The site on this flavodoxin-like fold domain-containing protein from Actinomycetota poses a mixed chemical problem: exposed leucine and isoleucine side chains lie among arginines and a lysine. A binder has to cover greasy surface while accommodating the positive charges beside it. Structures and effects on binding are all computational calls, based on how a predicted interface is judged, and none is measured.

Target: MKTLVMQAHPLDESFSTALLQAVRQTLESSGISPTVIRLAQGEEPDLSRANFEHVIAVCPTWWGSPPAILLDWLQRTLAPYVDGNQPASCSPLRLVRRLSVVTSHGSSRLINRLQGEPGRQTWSRVVVPCCHPEVKFEWISLYKIDRSTPEQRATFLDDVSSRFTSGRVPA

Starting design, a helical minibinder of 78 residues: SSDEFFDELVKYLAVLYKKHHDPEFNKMVEEFGDELEDVMDDTGDEEELKEVVRKFVDKLKEVYGVDASDFEDILKNL

Computed backbone of the complex, before any changes:
């Protein structure tokens, strides 16, 4: 399965780096060699062949939104297909059958749910329609990140790793 | 189950959350969410969850005069 991993943390941050390493190492252990792109370092994926089948975004969710660098990339990449100027079957993500977002929130799970999950909905309402019609969308988040303990962060890293170990989409 | 329980709580609280915009209400919901999630993530013990919910419902009745009948139904089904 051709896999793209995009890290979009605007600051050099040790937990975001640990997440990226966990995803990459788990995929490689499963015989998958991902294309790894760090948007904050000015890197961009080559989508000219539009052949990625699994896309993994590693990013915080701030103010109910992806960070500005990721939002800019999404708009530049997907606007013609979101606006209806081009059909979704021509999207550079058209072969993506698995879309995974590994993210974090400052707010609790309850508060984020009560506010309508705007970060999750950006992906499900905007990005998912640009993917393969059978795409499975995964939202994987650590909540209350500013108050998280080292144990909670380690548990989250283990959960993230287990999700990509088999290449299976969890229920 | 705990997930079904959490989903039902969110449905009822979303209505209240839209009605009450004051910082004290928001703080009370935040503290409830923290306490509830700590139990769910640790033991998931049904009696601990019920106690956390009951304590929150008592505060809602006392401070806001809220009709808690929906929460009492949720507690019975836990």
């Amino acid at each position: 399965m051709k896999t793209l991993v995009m890290q979009a943390h605007p600051l050099d941050e040790s937990f975001s780096t640990a997440l990226l390493q966990a995803v990459r190492q788990t995929l490689e252990s499963s015989g998958i060699s991902p294309t790894v792109i760090r948007l904050a370092q000015g890197e961009e994926p080559d989508l000219s062949r539009a052949n990625f089948e699994h896309v993994i975004a590693v990013c915080p969710t701030w103010w109910g939104s992806p960070p500005a660098i990721l939002l800019d990339w999404l708009q530049r990449t997907l606007a013609p297909y979101v606006d209806g100027n081009q059909p979704a079957s021509c999207s550079p993500l058209r072969l993506v059958r698995r879309l995974s977002v590994v993210t974090s929130h400052g707010s609790s799970r309850l508060i984020n749910r009560l506010q309508g999950e705007p970060g999750r909905q950006t992906w499900s309402r905007v990005v998912v329609p640009c993917c393969h019609p059978e795409v499975k969308f995964e939202w994987i988040s650590l909540y209350k990140i500013d108050r998280s303990t080292p144990e909670q962060r380690a548990t989250f890293l283990d959960d993230v790793s287990s999700r990509f170990t088999s290449g299976r989409v969890p229920a | 189950s705990s997930d079904e329980f959490f989903d039902e709580l969110v449905k009822y609280l979303a209505v209240l959350y839209k009605k009450h915009h004051d910082p004290e209400f928001n703080k009370m919901v935040e503290e409830f969410g923290d306490e509830l999630e700590d139990v769910m993530d640790d033991t998931g013990d049904e009696e601990e969850l019920k106690e956390v919910v009951r304590k929150f419902v008592d505060k809602l009745k006392e401070v806001y005069g809220v009709d808690a009948s929906d929460f009492e139904d949720i507690l019975k089904n836990l």

Residues numbered above 100 belong to the target, and all others to the binder. Each mutant is made from, and compared with, the best design so far, called the template.

## Y17→V/G33→F/E37→I

Y17 in helix 1 rests on target L114. In helix 2, G33 grazes L110 and E37 hydrogen-bonds to the backbone of R109 and L110. The mutant is predicted to engage the target far less strongly than the template. No reliable complex emerges. Isoleucine cannot make those hydrogen bonds and phenylalanine may crowd position 33, but the effects cannot be separated.

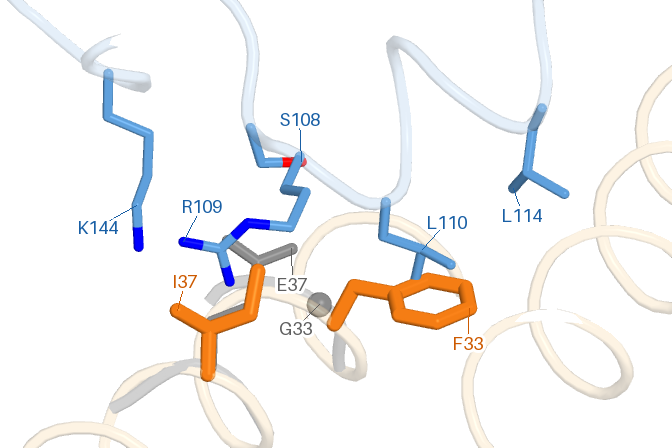
E37→I and G33→F laid onto the earlier pose near target S108, R109, L110, L114 and K144, with old side chains gray, new ones orange and target residues blue. These views use one predicted model apiece and draw its polar contacts as dashes; some don't hold up in repeat predictions, and the text doesn't count them.

## E37→D/I74→F

E37 reaches the target backbone, while I74 in helix 4 has no lasting target contact. The change seems to help predicted binding, and both substitutions enter the template. D37 keeps the hydrogen bond to the R109 backbone, adds a salt bridge to its side chain, and lies against S108 and K144. The shorter acid probably fits better, though F74, still off the interface, could contribute indirectly.

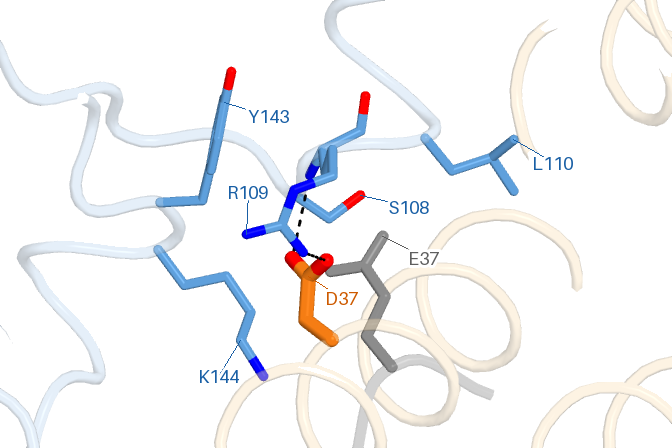
E37→D with target S108, R109, L110, Y143 and K144.

## A14→L/F32→V

A14 in helix 1 only brushes L114, and F32 in helix 2 leans on L110. The expectation is that binding is about unchanged, so the template stays. L14 settles against L114 while V32 nearly loses L110. The gain and loss may cancel, or neither may matter much.

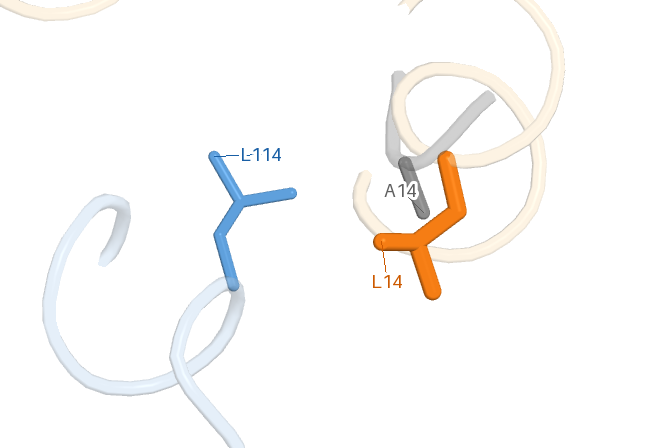
A14→L beside target L114.

## F6→L/L9→F

In helix 1, F6 lies against R109, L110 and R113, and L9 touches L110. Modelled binding deteriorates sharply. Neither new residue holds a target contact, and binder D3 loses R113. Moving the ring along the helix apparently disturbs how this end sits on the target.

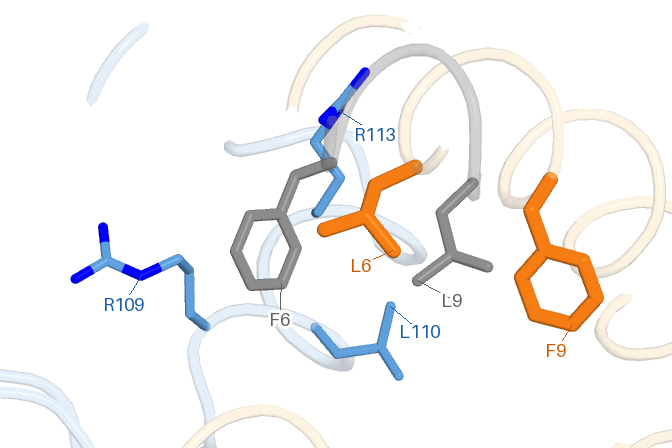
F6→L and L9→F with target R109, L110 and R113.

## F6→L/G33→A

F6 spans R109, L110 and R113, while G33 skims S108 and L110. This mutant is predicted to bind less strongly than the template. Yet L6 keeps the same partners, and A33 contacts L110 and I111. The contacts do not explain the loss; a ring may cover the arginines better, or a methyl at 33 may hold the helix slightly away.

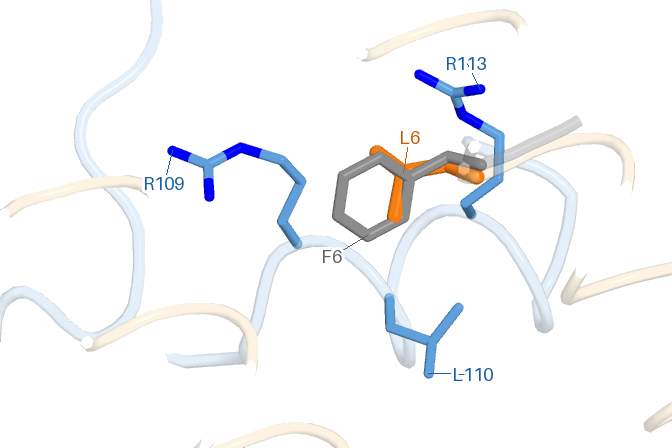
F6→L with target R109, L110 and R113.

## Y17→F/L36→F

Y17 contacts I111 and L114, and L36 in helix 2 sits at the edge of L110. The change seems to hurt badly in the prediction. The binder has no dependable placement. Either the tyrosine hydroxyl matters or a ring is too bulky at 36.

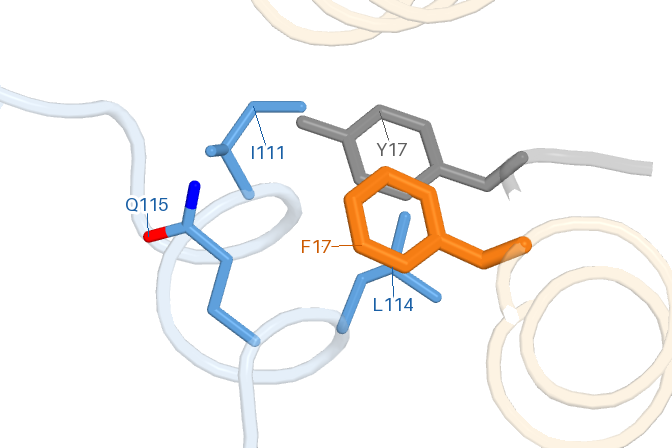
Y17→F with target I111, L114 and Q115.

## N26→M/E30→Y/Y64→L/L78→N

E30 in helix 2 lies against I111. N26 in the same helix, Y64 in helix 3 and terminal L78 make no steady target contact. The substitutions are expected to strengthen binding, and all are carried forward. Only Y30 touches the target, again at I111. An aromatic ring is a plausible improvement over a carboxylate beside isoleucine, but the other substitutions may share the credit.

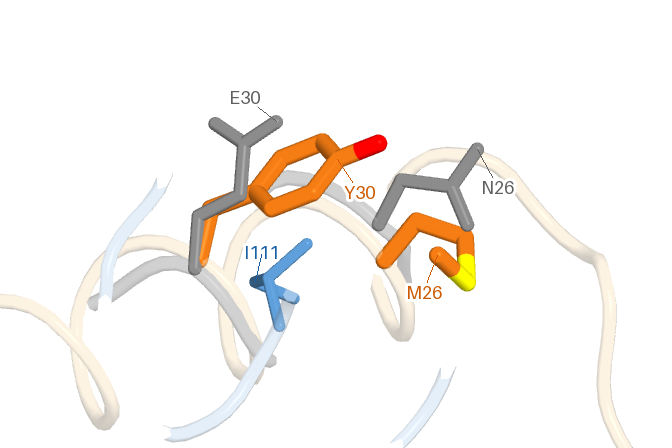
E30→Y and N26→M with target I111.

## V10→A/D34→S

V10 in helix 1 contacts R113. D34 in helix 2 lies along K144 and forms a salt bridge with R147. Computed binding falls far below the template's. A10 hardly reaches the target, and S34 hydrogen-bonds to K144 but gives up R147. Lost packing and lost charge pairing could both be responsible.

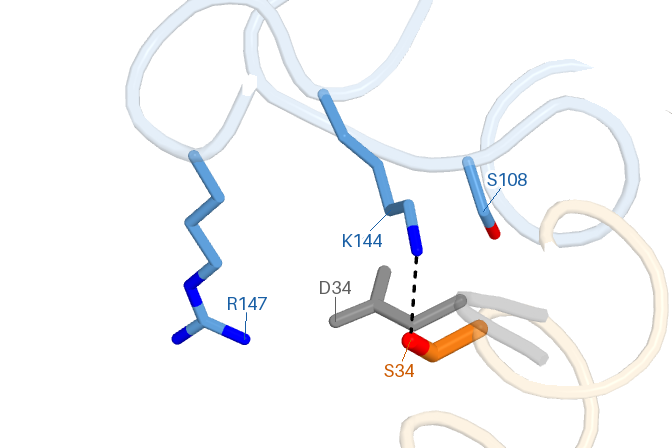
D34→S with target S108, K144 and R147.

## L36→F/D41→N

L36 is marginally in contact with L110, and D41 in helix 2 pairs with R109. The mutant is predicted to engage the target much less strongly. Its position on the target is uncertain. Asparagine removes a charge, but L36→F has now appeared in two such mutants, which casts suspicion on the ring.

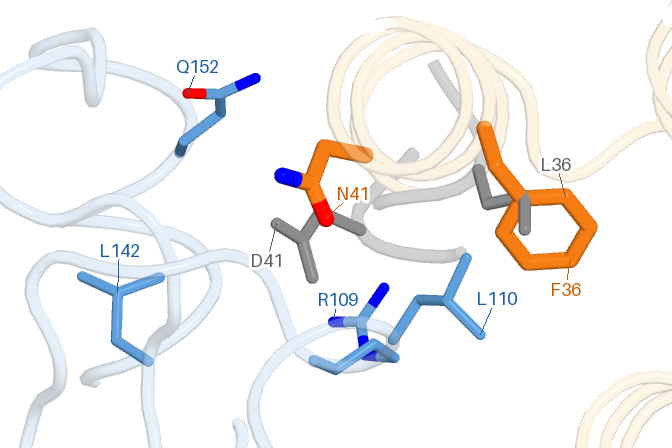
D41→N and L36→F with target R109, L110, L142 and Q152.

## D7→V/D38→Q/M40→L

D7 in helix 1 forms a salt bridge with R113. In helix 2, D38 pairs with K144 and hydrogen-bonds to Q152, and M40 rests on R109. The change appears to do heavy damage to predicted binding. No credible pose remains. Removing acids that face positive residues is the likely cause, although branching at 40 may add to it.

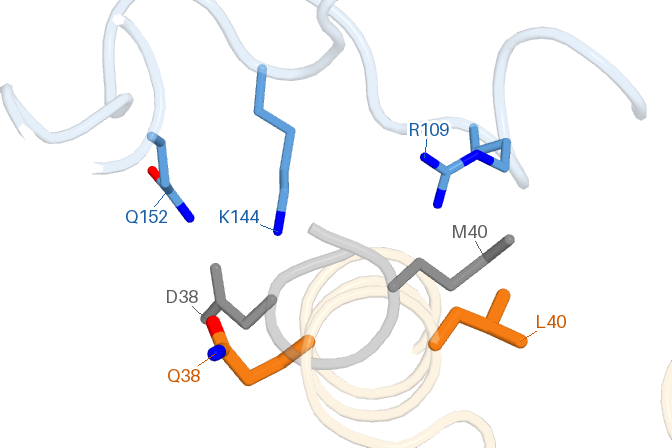
D38→Q and M40→L with target R109, K144 and Q152.

## V15→P/D22→S

Neither V15 in helix 1 nor D22 in the following loop has a persistent target contact. The prediction is that binding strengthens, and the mutant becomes the template. Both positions stay off the interface. Elsewhere, D3 regains R113 and L9 regains L110, while D41 loses R109. Proline usually disrupts helices and might adjust helix 1 here, but the cause is unclear.

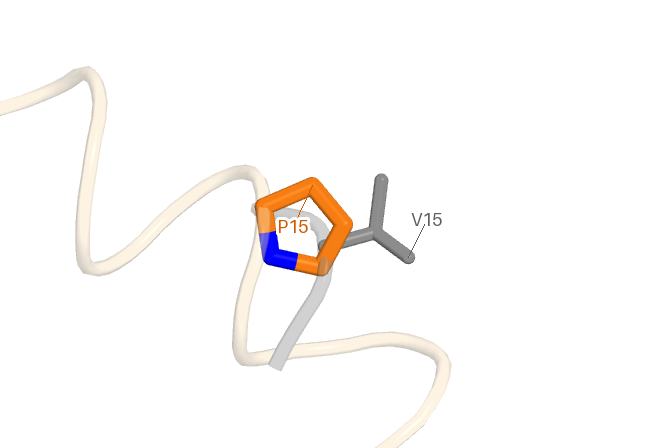
V15→P, with no target residue close enough to draw.

## D3→E/L13→I/D34→K

D3, near the N-terminus, has a salt bridge and a backbone hydrogen bond with R113. L13 in helix 1 covers L110 and L114, and D34 pairs with R147. Predicted binding drops steeply. E3 lets go of the target, I13 keeps both leucines, and K34 puts a positive charge next to R147. That repulsion is the most obvious suspect.

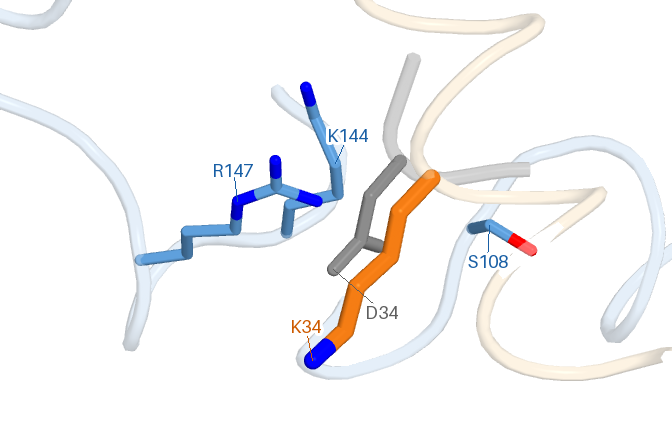
D34→K with target S108, K144 and R147.

## D34→Y/L36→I

D34 contacts K144 and R147, and L36 now sits against L110. In the model, this mutant engages the target less strongly than the template. Y34 lies against both basic residues without a salt bridge, and I36 loses L110. A ring probably replaces the charge pair imperfectly, though the loss at 36 may also count.

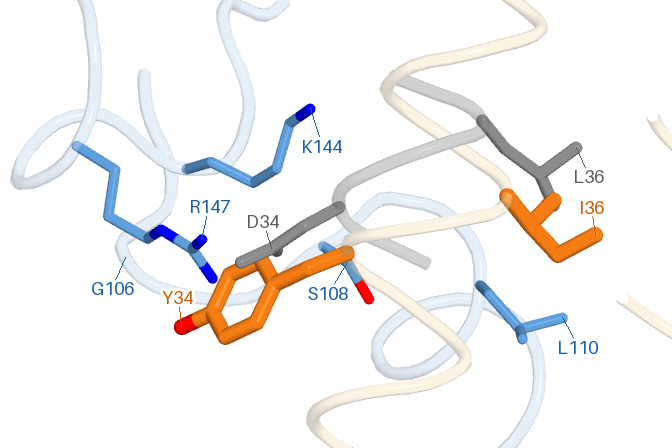
D34→Y and L36→I with target G106, S108, L110, K144 and R147.

## D3→N/L13→K/Y30→H

D3 pairs with R113, L13 covers L110 and L114, and Y30 rests on I111. The change seems to hurt predicted binding severely. No trustworthy complex results. Lysine at 13 would press a charge onto leucines flanked by arginines, a likely cost, and histidine makes position 30 more polar too.

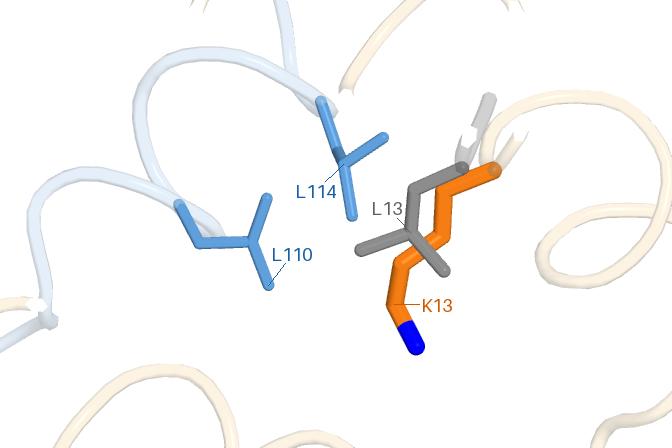
L13→K with target L110 and L114.

## Y17→L/D34→E

Y17 lies on L114, and D34 meets K144 and R147. The pair is expected to weaken binding greatly. L17 still touches L114 and E34 keeps the R147 salt bridge, but L36 loses L110, and D38 and D41 lose Q152. The longer acid may displace helix 2, or leucine may be a poor stand-in for the ring at 17.

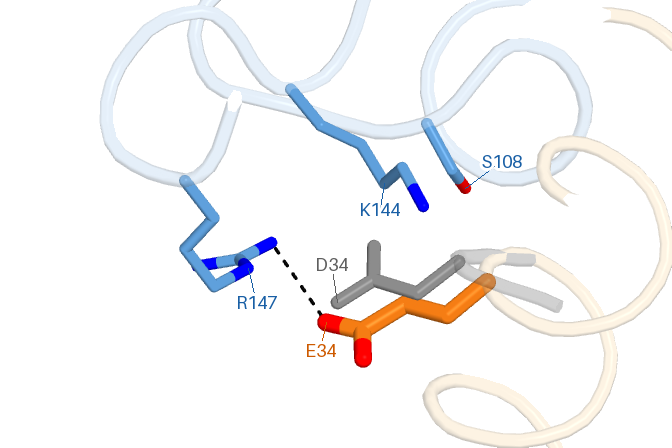
D34→E with target S108, K144 and R147.

## D3→Y/F32→V/D41→L

D3 holds R113, F32 contacts L110, and D41 lies against Q152 with no salt bridge. Computed binding improves, and all three substitutions join the template. Y3 leaves the target and V32 scarcely reaches L110, but L41 contacts strand residue L142 as well as Q152, and binder D42 gains a hydrogen bond to Q152. Trading an unpaired acid for hydrophobic contact is the likeliest benefit, though it is not tested alone.

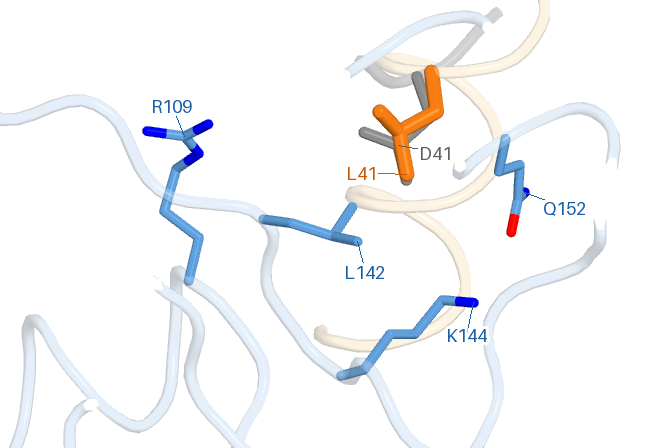
D41→L with target R109, L142, K144 and Q152.

## F6→L/D37→L

F6 lies against R109 and L110. D37 sits by S108 and K144 and hydrogen-bonds to the R109 backbone. The mutant is predicted to engage the target far less strongly. It finds no convincing pose. Leucine at 37 presumably leaves that backbone without a partner, and F6→L has accompanied losses before.

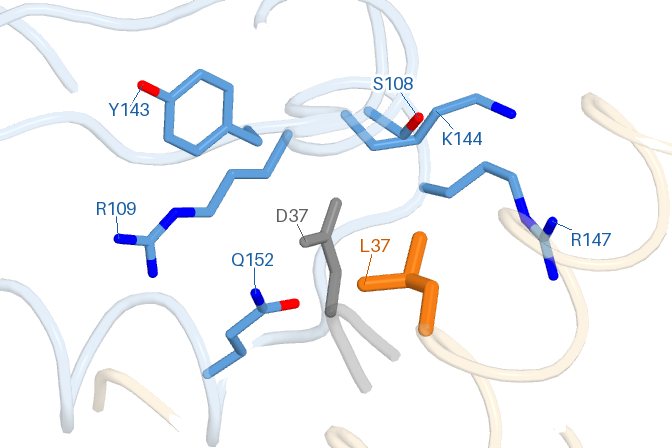
D37→L with target S108, R109, Y143, K144, R147 and Q152.

## What the target favors

The best design is the D3→Y/F32→V/D41→L mutant, which also carries V15→P/D22→S/N26→M/E30→Y/E37→D/Y64→L/I74→F/L78→N. Its interface is confidently modelled, and its predicted binding is far better than the starting design's.

Final design: SSYEFFDELVKYLAPLYKKHHSPEFMKMVYEVGDELDDVMLDTGDEEELKEVVRKFVDKLKEVLGVDASDFEDFLKNN

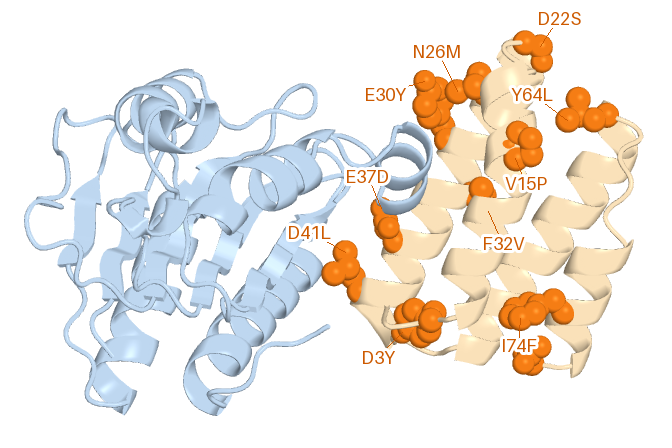
The final complex, with the target pale blue, the binder pale orange and side chains that differ from the start as orange spheres.

The predictions favor nonpolar and aromatic cover over target L110, I111 and L114, supplied by binder F6, L13, Y17, V29 and Y30. V10 and M40 lie against R113 and R109, and L41 extends the cover to L142.

Around this they favor short acids: D7 for R113, D34 for R147, D38 for K144 and Q152, D42 for Q152, and D37 for the R109 backbone. The acids at 3 and 41 and the ring at 32 appear dispensable.

The predictions disfavor lysine at 13 or 34, aliphatic residues at 37, phenylalanine at 36, leucine at 6, and every replacement tried for Y17 or D34, even conservative ones. Because substitutions always come in groups, each preference is an inference, firmest where it recurs across mutants.